# Swaps in a nanobody against elongation factor P

The target was annotated as elongation factor P from Erythrobacteraceae, and may be one domain of it: MAMLYIAGMTVRAFASILALCASFLPSASPVAAHDIGVVPQGRYQCALPGDAEGRAYVAMPDLSFRISSASRYSHVSGKGIYLFEGDTLVFTRGPLKDMRLRRIPGGLFQQVKSDGTLGRVRCNRIAR

The starting nanobody was: QVQLQESGGGLVQPGGSLRLSCAASGDINSSPEMGWYRQAPGHQRELVAVKLSERFSYYTESVKGRFTISRDNARKMVYLQMNSLKPEDTAVYYCNAIHYPKDPSTGRVSNYWGQGTQVTVSS

Structure prediction before any mutation:
């Protein structure tokens, strides 16, 4: 009479292993909240980037600017005011008035034209 | 597709003026970026001017204050007014149109060139 020896051992081992996997749930991405609503201060260089068709990089110093505060910028031709809402930087006063730049991955800003389509100009921070 | 046709090139004396025109036709539903390049014999093609927006244009340093790019969106035209011409401005001038994708991650750029128009400034 050895009928009870067969059933007892297989289920308990599986339950112990499965409990450890739940503790590795990926955290929500906490890093994504750092730069919302802020344009890092510093000097920005603007250019036409090079492309796969062999077109050379063209620096555009006349579009370059310095972010000096939460609302102020400077340019070689004077000073002005900007707004940054969502991912879009809009120059509202000064030499770059009406220029629009959208933040894109890699800490870059891409020109946005008045009709909402993208322009070719890119700007990146080159110094604090 | 987009087709570009230049006109207005020719022979001019130093200090003279020319106005280049570029007519765009075909599937021009959005506002491509329009510009002018030039190529002199033995040199690479170089950017001369590009219309970046209604308020902003880029000019290469050697033409600043002498050349003016303008655009008539209703007529699908871009112009290059060239004043105070110099022998070093002698080149073939090309109209260029670039349609940049709405999403940069697609990576597709539509790039169109005209056939070119000769500008000769001879002393």
């Amino acid at each position: 009479m050895a009928m009870l020896y067969i059933a007892g051992m297989t289920v308990r081992a599986f339950a112990s292993i499965l409990a450890l996997c739940a503790s590795f749930l990926p955290s929500a991405s906490p890093v994504a909240a750092h730069d919302i609503g802020v344009v890092p201060q510093g000097r920005y260089q603007c250019a036409l980037p090079g492309d796969a068709e062999g077109r050379a990089y063209v620096a555009m110093p006349d579009l370059s600017f310095r972010i000096s505060s939460a609302s102020r910028y400077s340019h070689v031709s004077g000073k002005g005011i900007y707004l940054f809402e969502g991912d879009t930087l809009v120059f509202t006063r000064g030499p770059l008035k009406d220029m629009r730049l959208r933040r894109i991955p890699g800490g870059l800003f891409q020109q946005v034209k008045s009709d909402g389509t993208l322009g070719r100009v890119r700007c990146n921070r080159i110094a604090r | 597709q987009v087709q570009l046709q230049e006109s207005g090139g020719g022979l001019v004396q130093p200090g003279g003026s020319l106005r280049l025109s570029c007519a765009a036709s075909g599937d021009i539903n959005s506002s491509p970026e329009m510009g002018w390049y030039r190529q002199a014999p033995g040199h690479q093609r170089e950017l001369v001017a590009v219309k970046l927006s209604e308020r902003f244009s880029y000019y290469t340093e050697s033409v600043k204050g002498r050349f003016t790019i303008s655009r008539d969106n209703a007529r699908k035209m871009v112009y290059l007014q060239m004043n105070s011409l110099k022998p070093e401005d002698t080149a073939v001038y090309y109209c260029n149109a670039i349609h940049y994708p709405k999403d940069p991650s697609t990576g597709r750029v539509s790039n169109y060139w005209g056939q070119g128009t000769q500008v000769t400034v001879s002393s």

Residues are numbered sequentially along each chain, not by an antibody scheme. Target residues are marked as such, and all others are the binder's. Every structure and outcome here came from computation, with no laboratory measurement.

The site consisted mostly of loops. In the starting model, CDR2 covered a hydrophobic patch formed by target V58, M60, L63, L96 and V121. CDR1 reached target K113 and R120, while CDR3 lay along target T117 and L118 and met the charged target residues E53, R55 and R120.

## Candidate 1: S31R + N111H

The verdict on S31R + N111H was sharply reduced predicted binding. The backbone of S31 had hydrogen-bonded to target K113, and N111, in CDR3, to target E53 and R55. The variant had no reliable pose. An arginine near a lysine may have been repelled, but this pair alone could not assign blame.

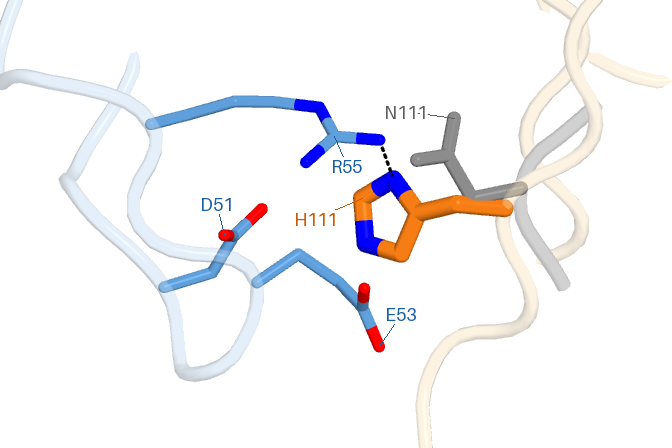
N111H beside target D51, E53 and R55, with the old side chain gray, the new one orange and target residues blue. Throughout, dashed lines are the polar contacts of just the one model drawn; the discussion ignores those that don't recur across predictions.

## Candidate 2: F56L

In a word, the prediction for F56L was worse, and by a wide margin. F56 in CDR2 had rested against target L63 and L96, and with leucine the model found no convincing complex. Leucine is also hydrophobic, so the patch probably needed the ring's broad, flat face.

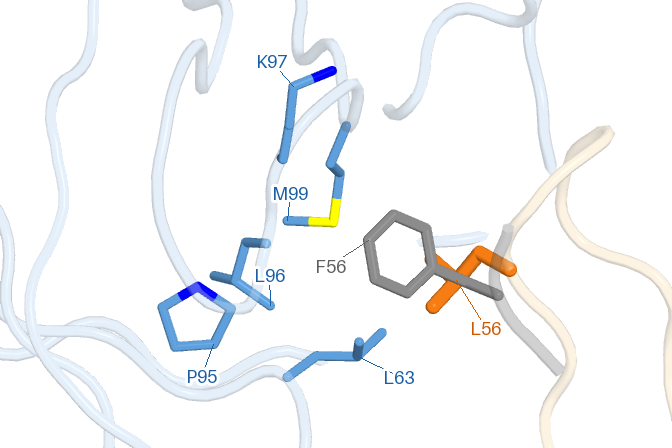
F56L with target L63, P95, L96, K97 and M99.

## Candidate 3: Y58R + K102R

Relative to the running best, Y58R + K102R greatly reduced predicted binding. Y58 had covered target V58 and M60, and K102 had lain against target T117. No dependable pose remained. Putting a charge on the hydrophobic patch was the more drastic change, though neither swap was tested alone.

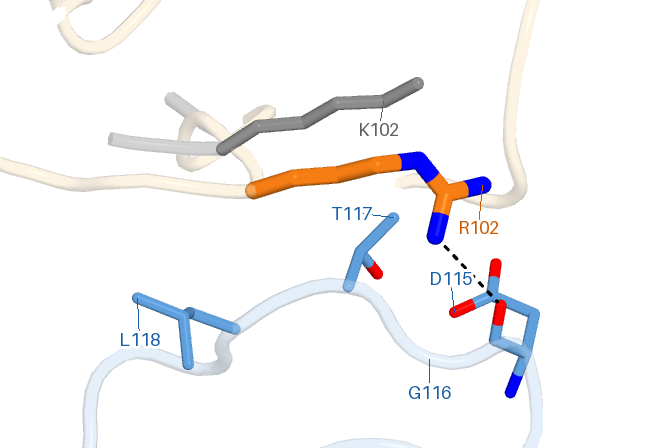
K102R with target residues D115 to L118.

## Candidate 4: L52S + P101F

Following L52S + P101F, the modelled complex was far less stable. L52 had nestled against target M60 and V121, with its backbone bonded to target Q111, whereas P101 only grazed target L118. The pair could not be docked with confidence. Serine plausibly left a hydrophobic gap, although the bulky phenylalanine may also have interfered.

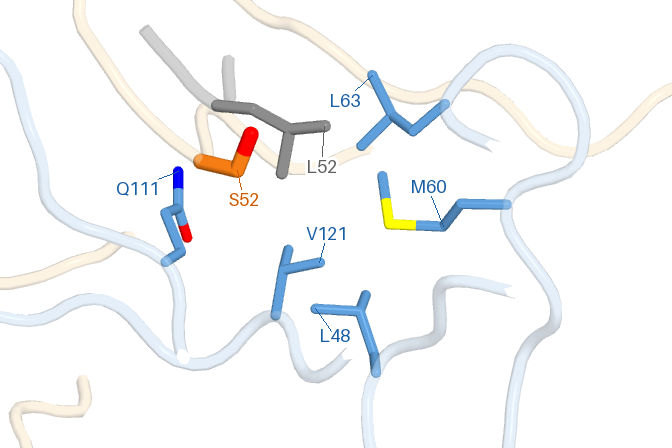
L52S with target L48, M60, L63, Q111 and V121.

## Candidate 5: Y100R + P101V

Y100R + P101V drew a verdict of much weaker predicted binding. Y100 had leaned on target L118, with P101 at the edge of that contact, and the variant's placement was uncertain. Arginine may have suited neither that leucine nor the nearby target R120.

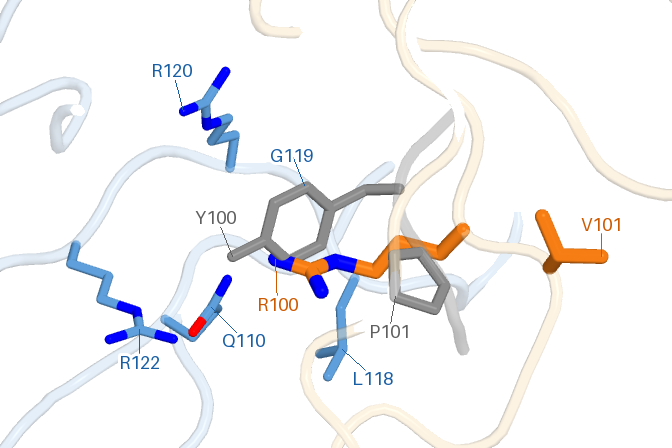
Y100R + P101V with target Q110, L118, G119, R120 and R122.

## Candidate 6: S31R + P32E

Summed up briefly, S31R + P32E was predicted to be far worse. Both CDR1 positions had faced target K113, S31 through a backbone hydrogen bond and P32 only marginally. Glutamate might in principle pair with that lysine, but as with the earlier R31 variant, no credible pose emerged.

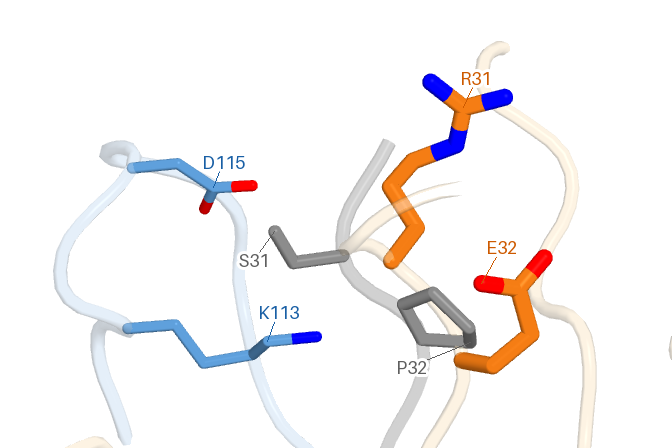
S31R + P32E with target K113 and D115.

## Candidate 7: L52H

What L52H did to predicted binding was reduce it severely. This swap alone left the model unable to place the nanobody reliably. A polar ring was presumably a poor substitute for leucine against target M60 and V121.

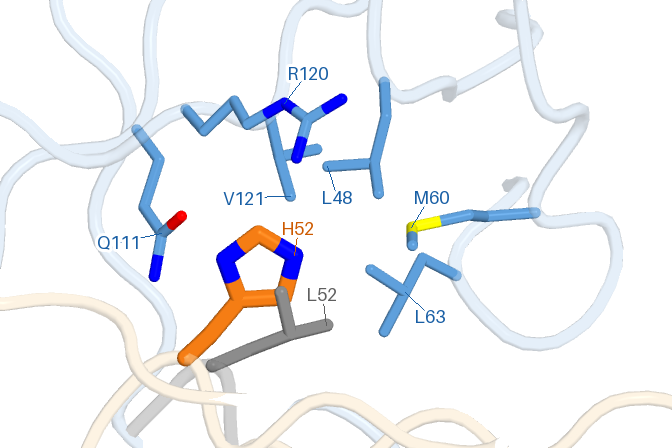
L52H, laid onto the earlier design's pose, with target L48, M60, Q111 and V121.

## Candidate 8: N111H

With N111H alone, the computed complex was less stable. Histidine still touched target E53 but lost asparagine's hydrogen bonds to target E53 and R55. An amide both donates and accepts hydrogen bonds, which probably suited these oppositely charged partners. The loss was milder than in candidate 1, suggesting that S31R had added damage there.

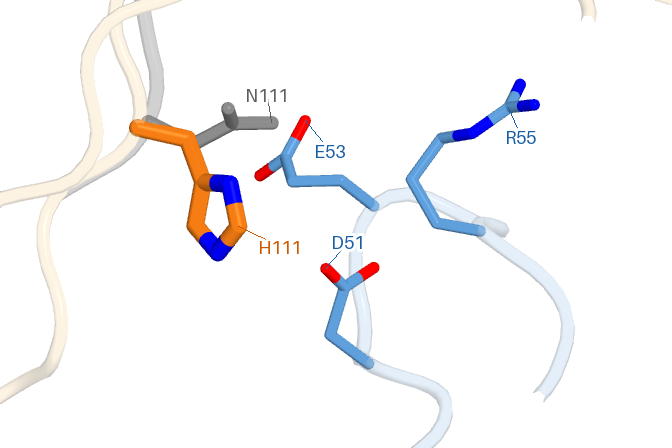
N111H with target D51, E53 and R55.

## Candidate 9: P101I

The verdict on P101I was improved predicted binding, and it became the running best. Proline had brushed target L118, while isoleucine made no lasting contact. In CDR2, binder R55 gained packing against target K97. The local contacts did not explain the improvement, which may have reflected a shift in the loop.

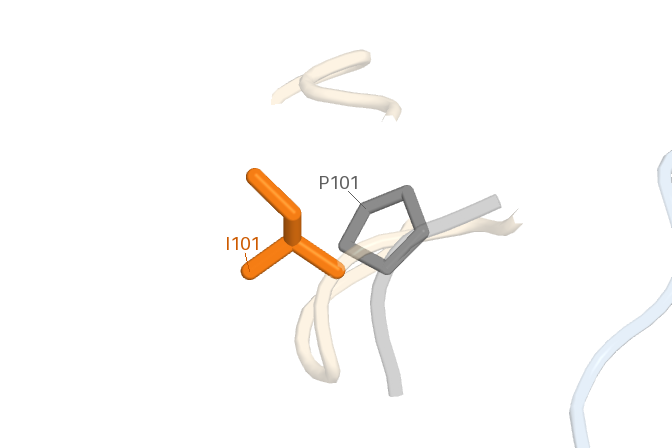
P101I, with no target residue close enough to be drawn.

## Candidate 10: F56W + N111W

In short, F56W + N111W was far worse in prediction. The swaps replaced the ring against target L63 and L96 and the amide bonded to target E53, and no trustworthy pose resulted. Tryptophan may have been too large at either position.

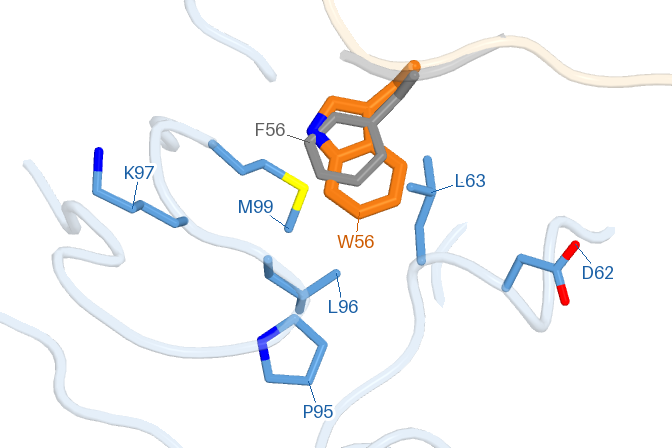
F56W with target D62, L63, P95, L96, K97 and M99.

## Candidate 11: S30A + S31G

Against the running best, S30A + S31G lowered predicted binding. A30, like the serine before it, only skimmed target D115 and T117. The backbone of S31 had by now bonded to both target K113 and D115, and G31 kept only the former bond. Glycine's flexibility may have loosened the loop.

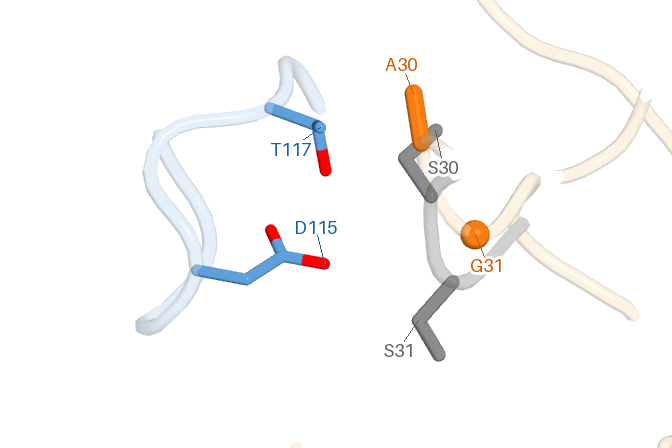
S30A + S31G with target D115 and T117.

## Candidate 12: S31F + S105T

After S31F + S105T, the complex was predicted to be less stable. F31 lost both backbone bonds and barely reached target K113, although Y100 gained a bond to the backbone of target R120. Position 105 made no persistent contact before or after. Disruption of CDR1 was therefore the likelier cause.

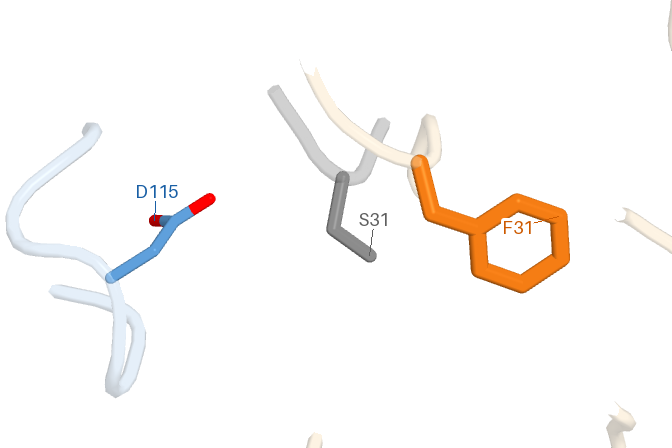
S31F with target D115.

## Candidate 13: F56Y + Y58H

For F56Y + Y58H, the verdict was a large fall in predicted binding. The original rings had covered target L63, L96, V58 and M60, and their replacements gave no reliable pose. Both positions stayed aromatic but became more polar, which probably suited this patch poorly.

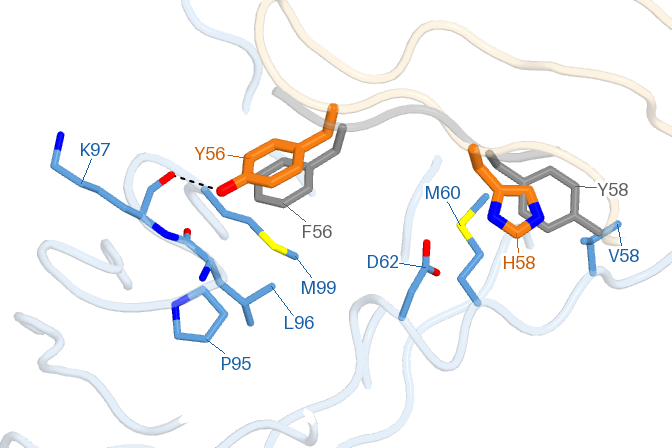
F56Y + Y58H with target V58, M60, D62, L96 and M99.

## Candidate 14: I98N + H99Q

One word for the prediction on I98N + H99Q was better, and both swaps joined I101 in the running best. N98 kept isoleucine's packing against target R120 and added a hydrogen bond to target R55. N96 also gained a bond to that target arginine, and framework W113 packed against it. Position 99 had no steady contact in either form. An amide oxygen suits arginine's hydrogen-bond donors, but an indirect contribution from H99Q could not be excluded.

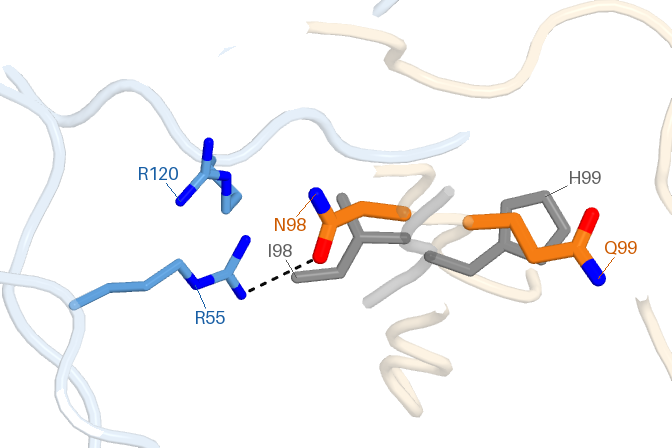
I98N + H99Q with target R55 and R120.

## Candidate 15: V50M + R55Q

The effect of V50M + R55Q on predicted binding was to reduce it. M50 packed against target L48, which valine had only grazed. However, binder R55 had bonded to the backbone of target K97 and lain against target D98, and the shorter, neutral glutamine scarcely reached the latter. At target R120, E33 traded its salt bridge for a backbone hydrogen bond, and Y100 lost its packing. These losses apparently outweighed the gain.

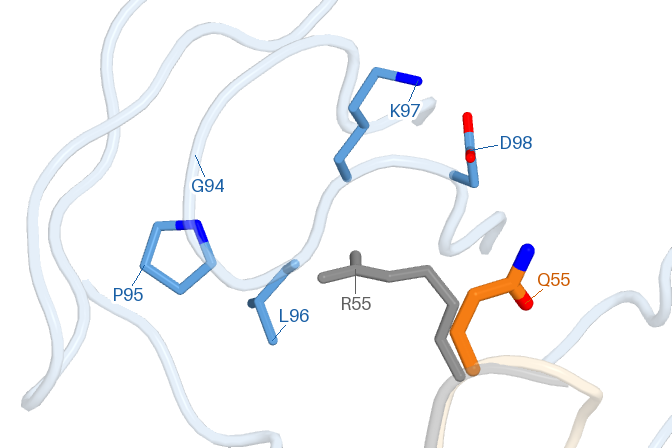
R55Q with target residues G94 to D98.

## Candidate 16: Y100I + I101P

Following Y100I + I101P, the modelled complex was more stable, and this became the running best. Y100 had lain across target L118, G119 and R120. I100 still packed against target L118 and R120 and added a backbone-to-backbone hydrogen bond with the leucine, which the restored P101 lightly touched. E33 gained a bond to the backbone of target R120, and the backbone of K102 bonded to target R102.

A smaller side chain beside a rigid proline may have let CDR3 settle closer. Undoing an earlier favorable swap in this way suggested that the preference at 101 depended on its neighbors.

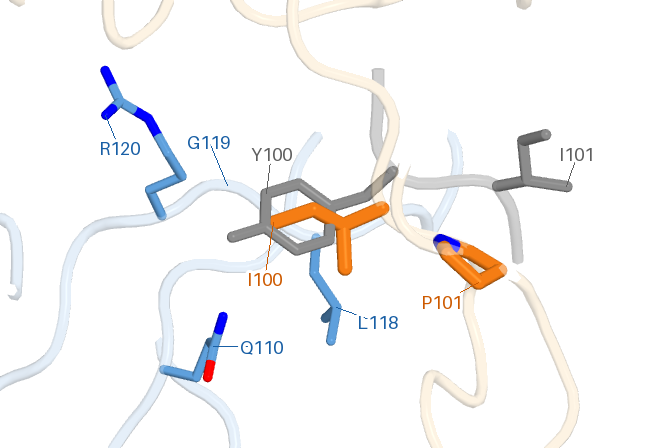
Y100I + I101P with target Q110, L118, G119 and R120.

## Candidate 17: K102Y + N111R

The verdict on K102Y + N111R was greatly weakened predicted binding. Y102 gave up lysine's backbone bond to target R102 and its packing on target G116 and T117, keeping only a slight touch on target L118. R111 formed salt bridges with target D51 and E53, but lost the bond to target R55 and brought positive charge close to target R120. Y37, L47 and N96 also lost contacts. The new salt bridges evidently did not offset this wider disruption.

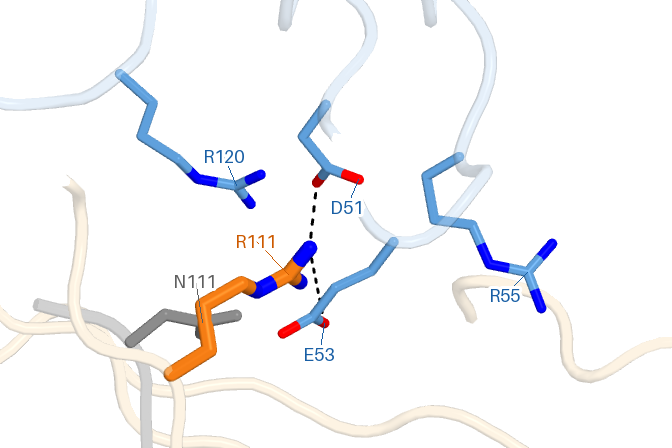
N111R with target D51, E53, R55 and R120.

## Candidate 18: L52E

Put simply, L52E was predicted to be far worse. Leucine's packing against target M60 and V121 gave way to an uncertain pose. Burying a carboxylate is costly, and all three polar replacements at 52 were consistent with a need for hydrophobic contact.

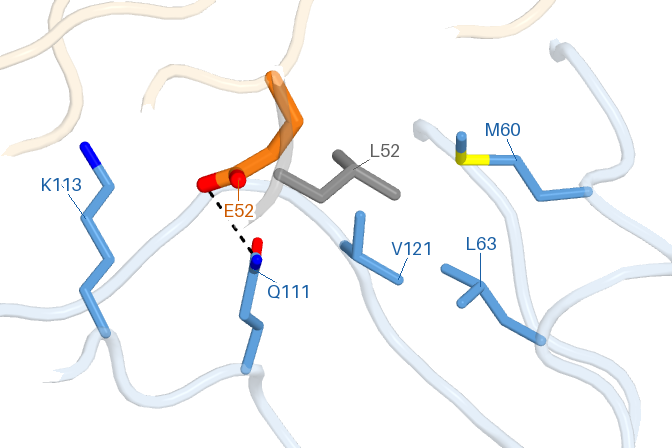
L52E with target M60, L63, Q111, K113 and V121.

## The final design

The best design overall was candidate 16, which differed from the start by I98N + H99Q + Y100I: QVQLQESGGGLVQPGGSLRLSCAASGDINSSPEMGWYRQAPGHQRELVAVKLSERFSYYTESVKGRFTISRDNARKMVYLQMNSLKPEDTAVYYCNANQIPKDPSTGRVSNYWGQGTQVTVSS

Its interface was modelled with confidence, and its predicted binding was far better than that of the start.

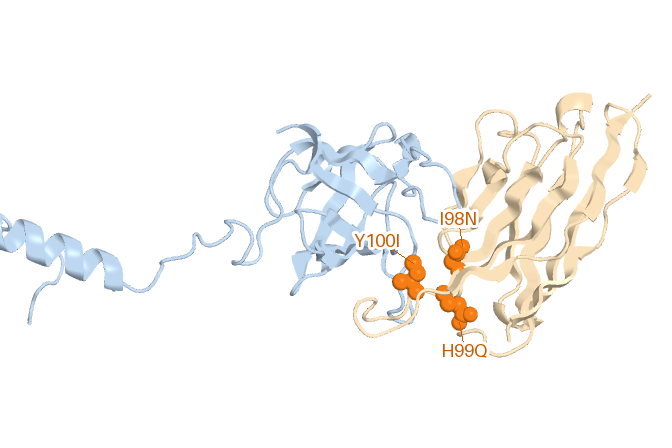
The whole final complex, with the target pale blue, the binder pale orange and side chains that differ from the start as orange spheres.

## What the target wanted from a binder

The predictions favored a closely fitted hydrophobic CDR2: L52 against target M60 and V121, F56 against target L96 and its neighbors, and Y58 over target V58 and M60. Binder R55 supplied a long reach to target K97 and D98.

At target E53 and R55, they favored neutral amides, with N96, N98 and N111 forming a hydrogen-bond network, while E33 and Y37 held target R120. Along the target loop from K113 to R120, they favored serine at 31, a compact hydrophobic I100 beside P101, and lysine at 102, all in an arrangement rich in backbone hydrogen bonds.

They disfavored polar residues at 52, a smaller side chain at 56 and histidine at 111. Less certainly, since the evidence came from paired swaps, they also argued against larger or more polar rings in CDR2, bulk at 31, and new arginines near the target's own positive charges.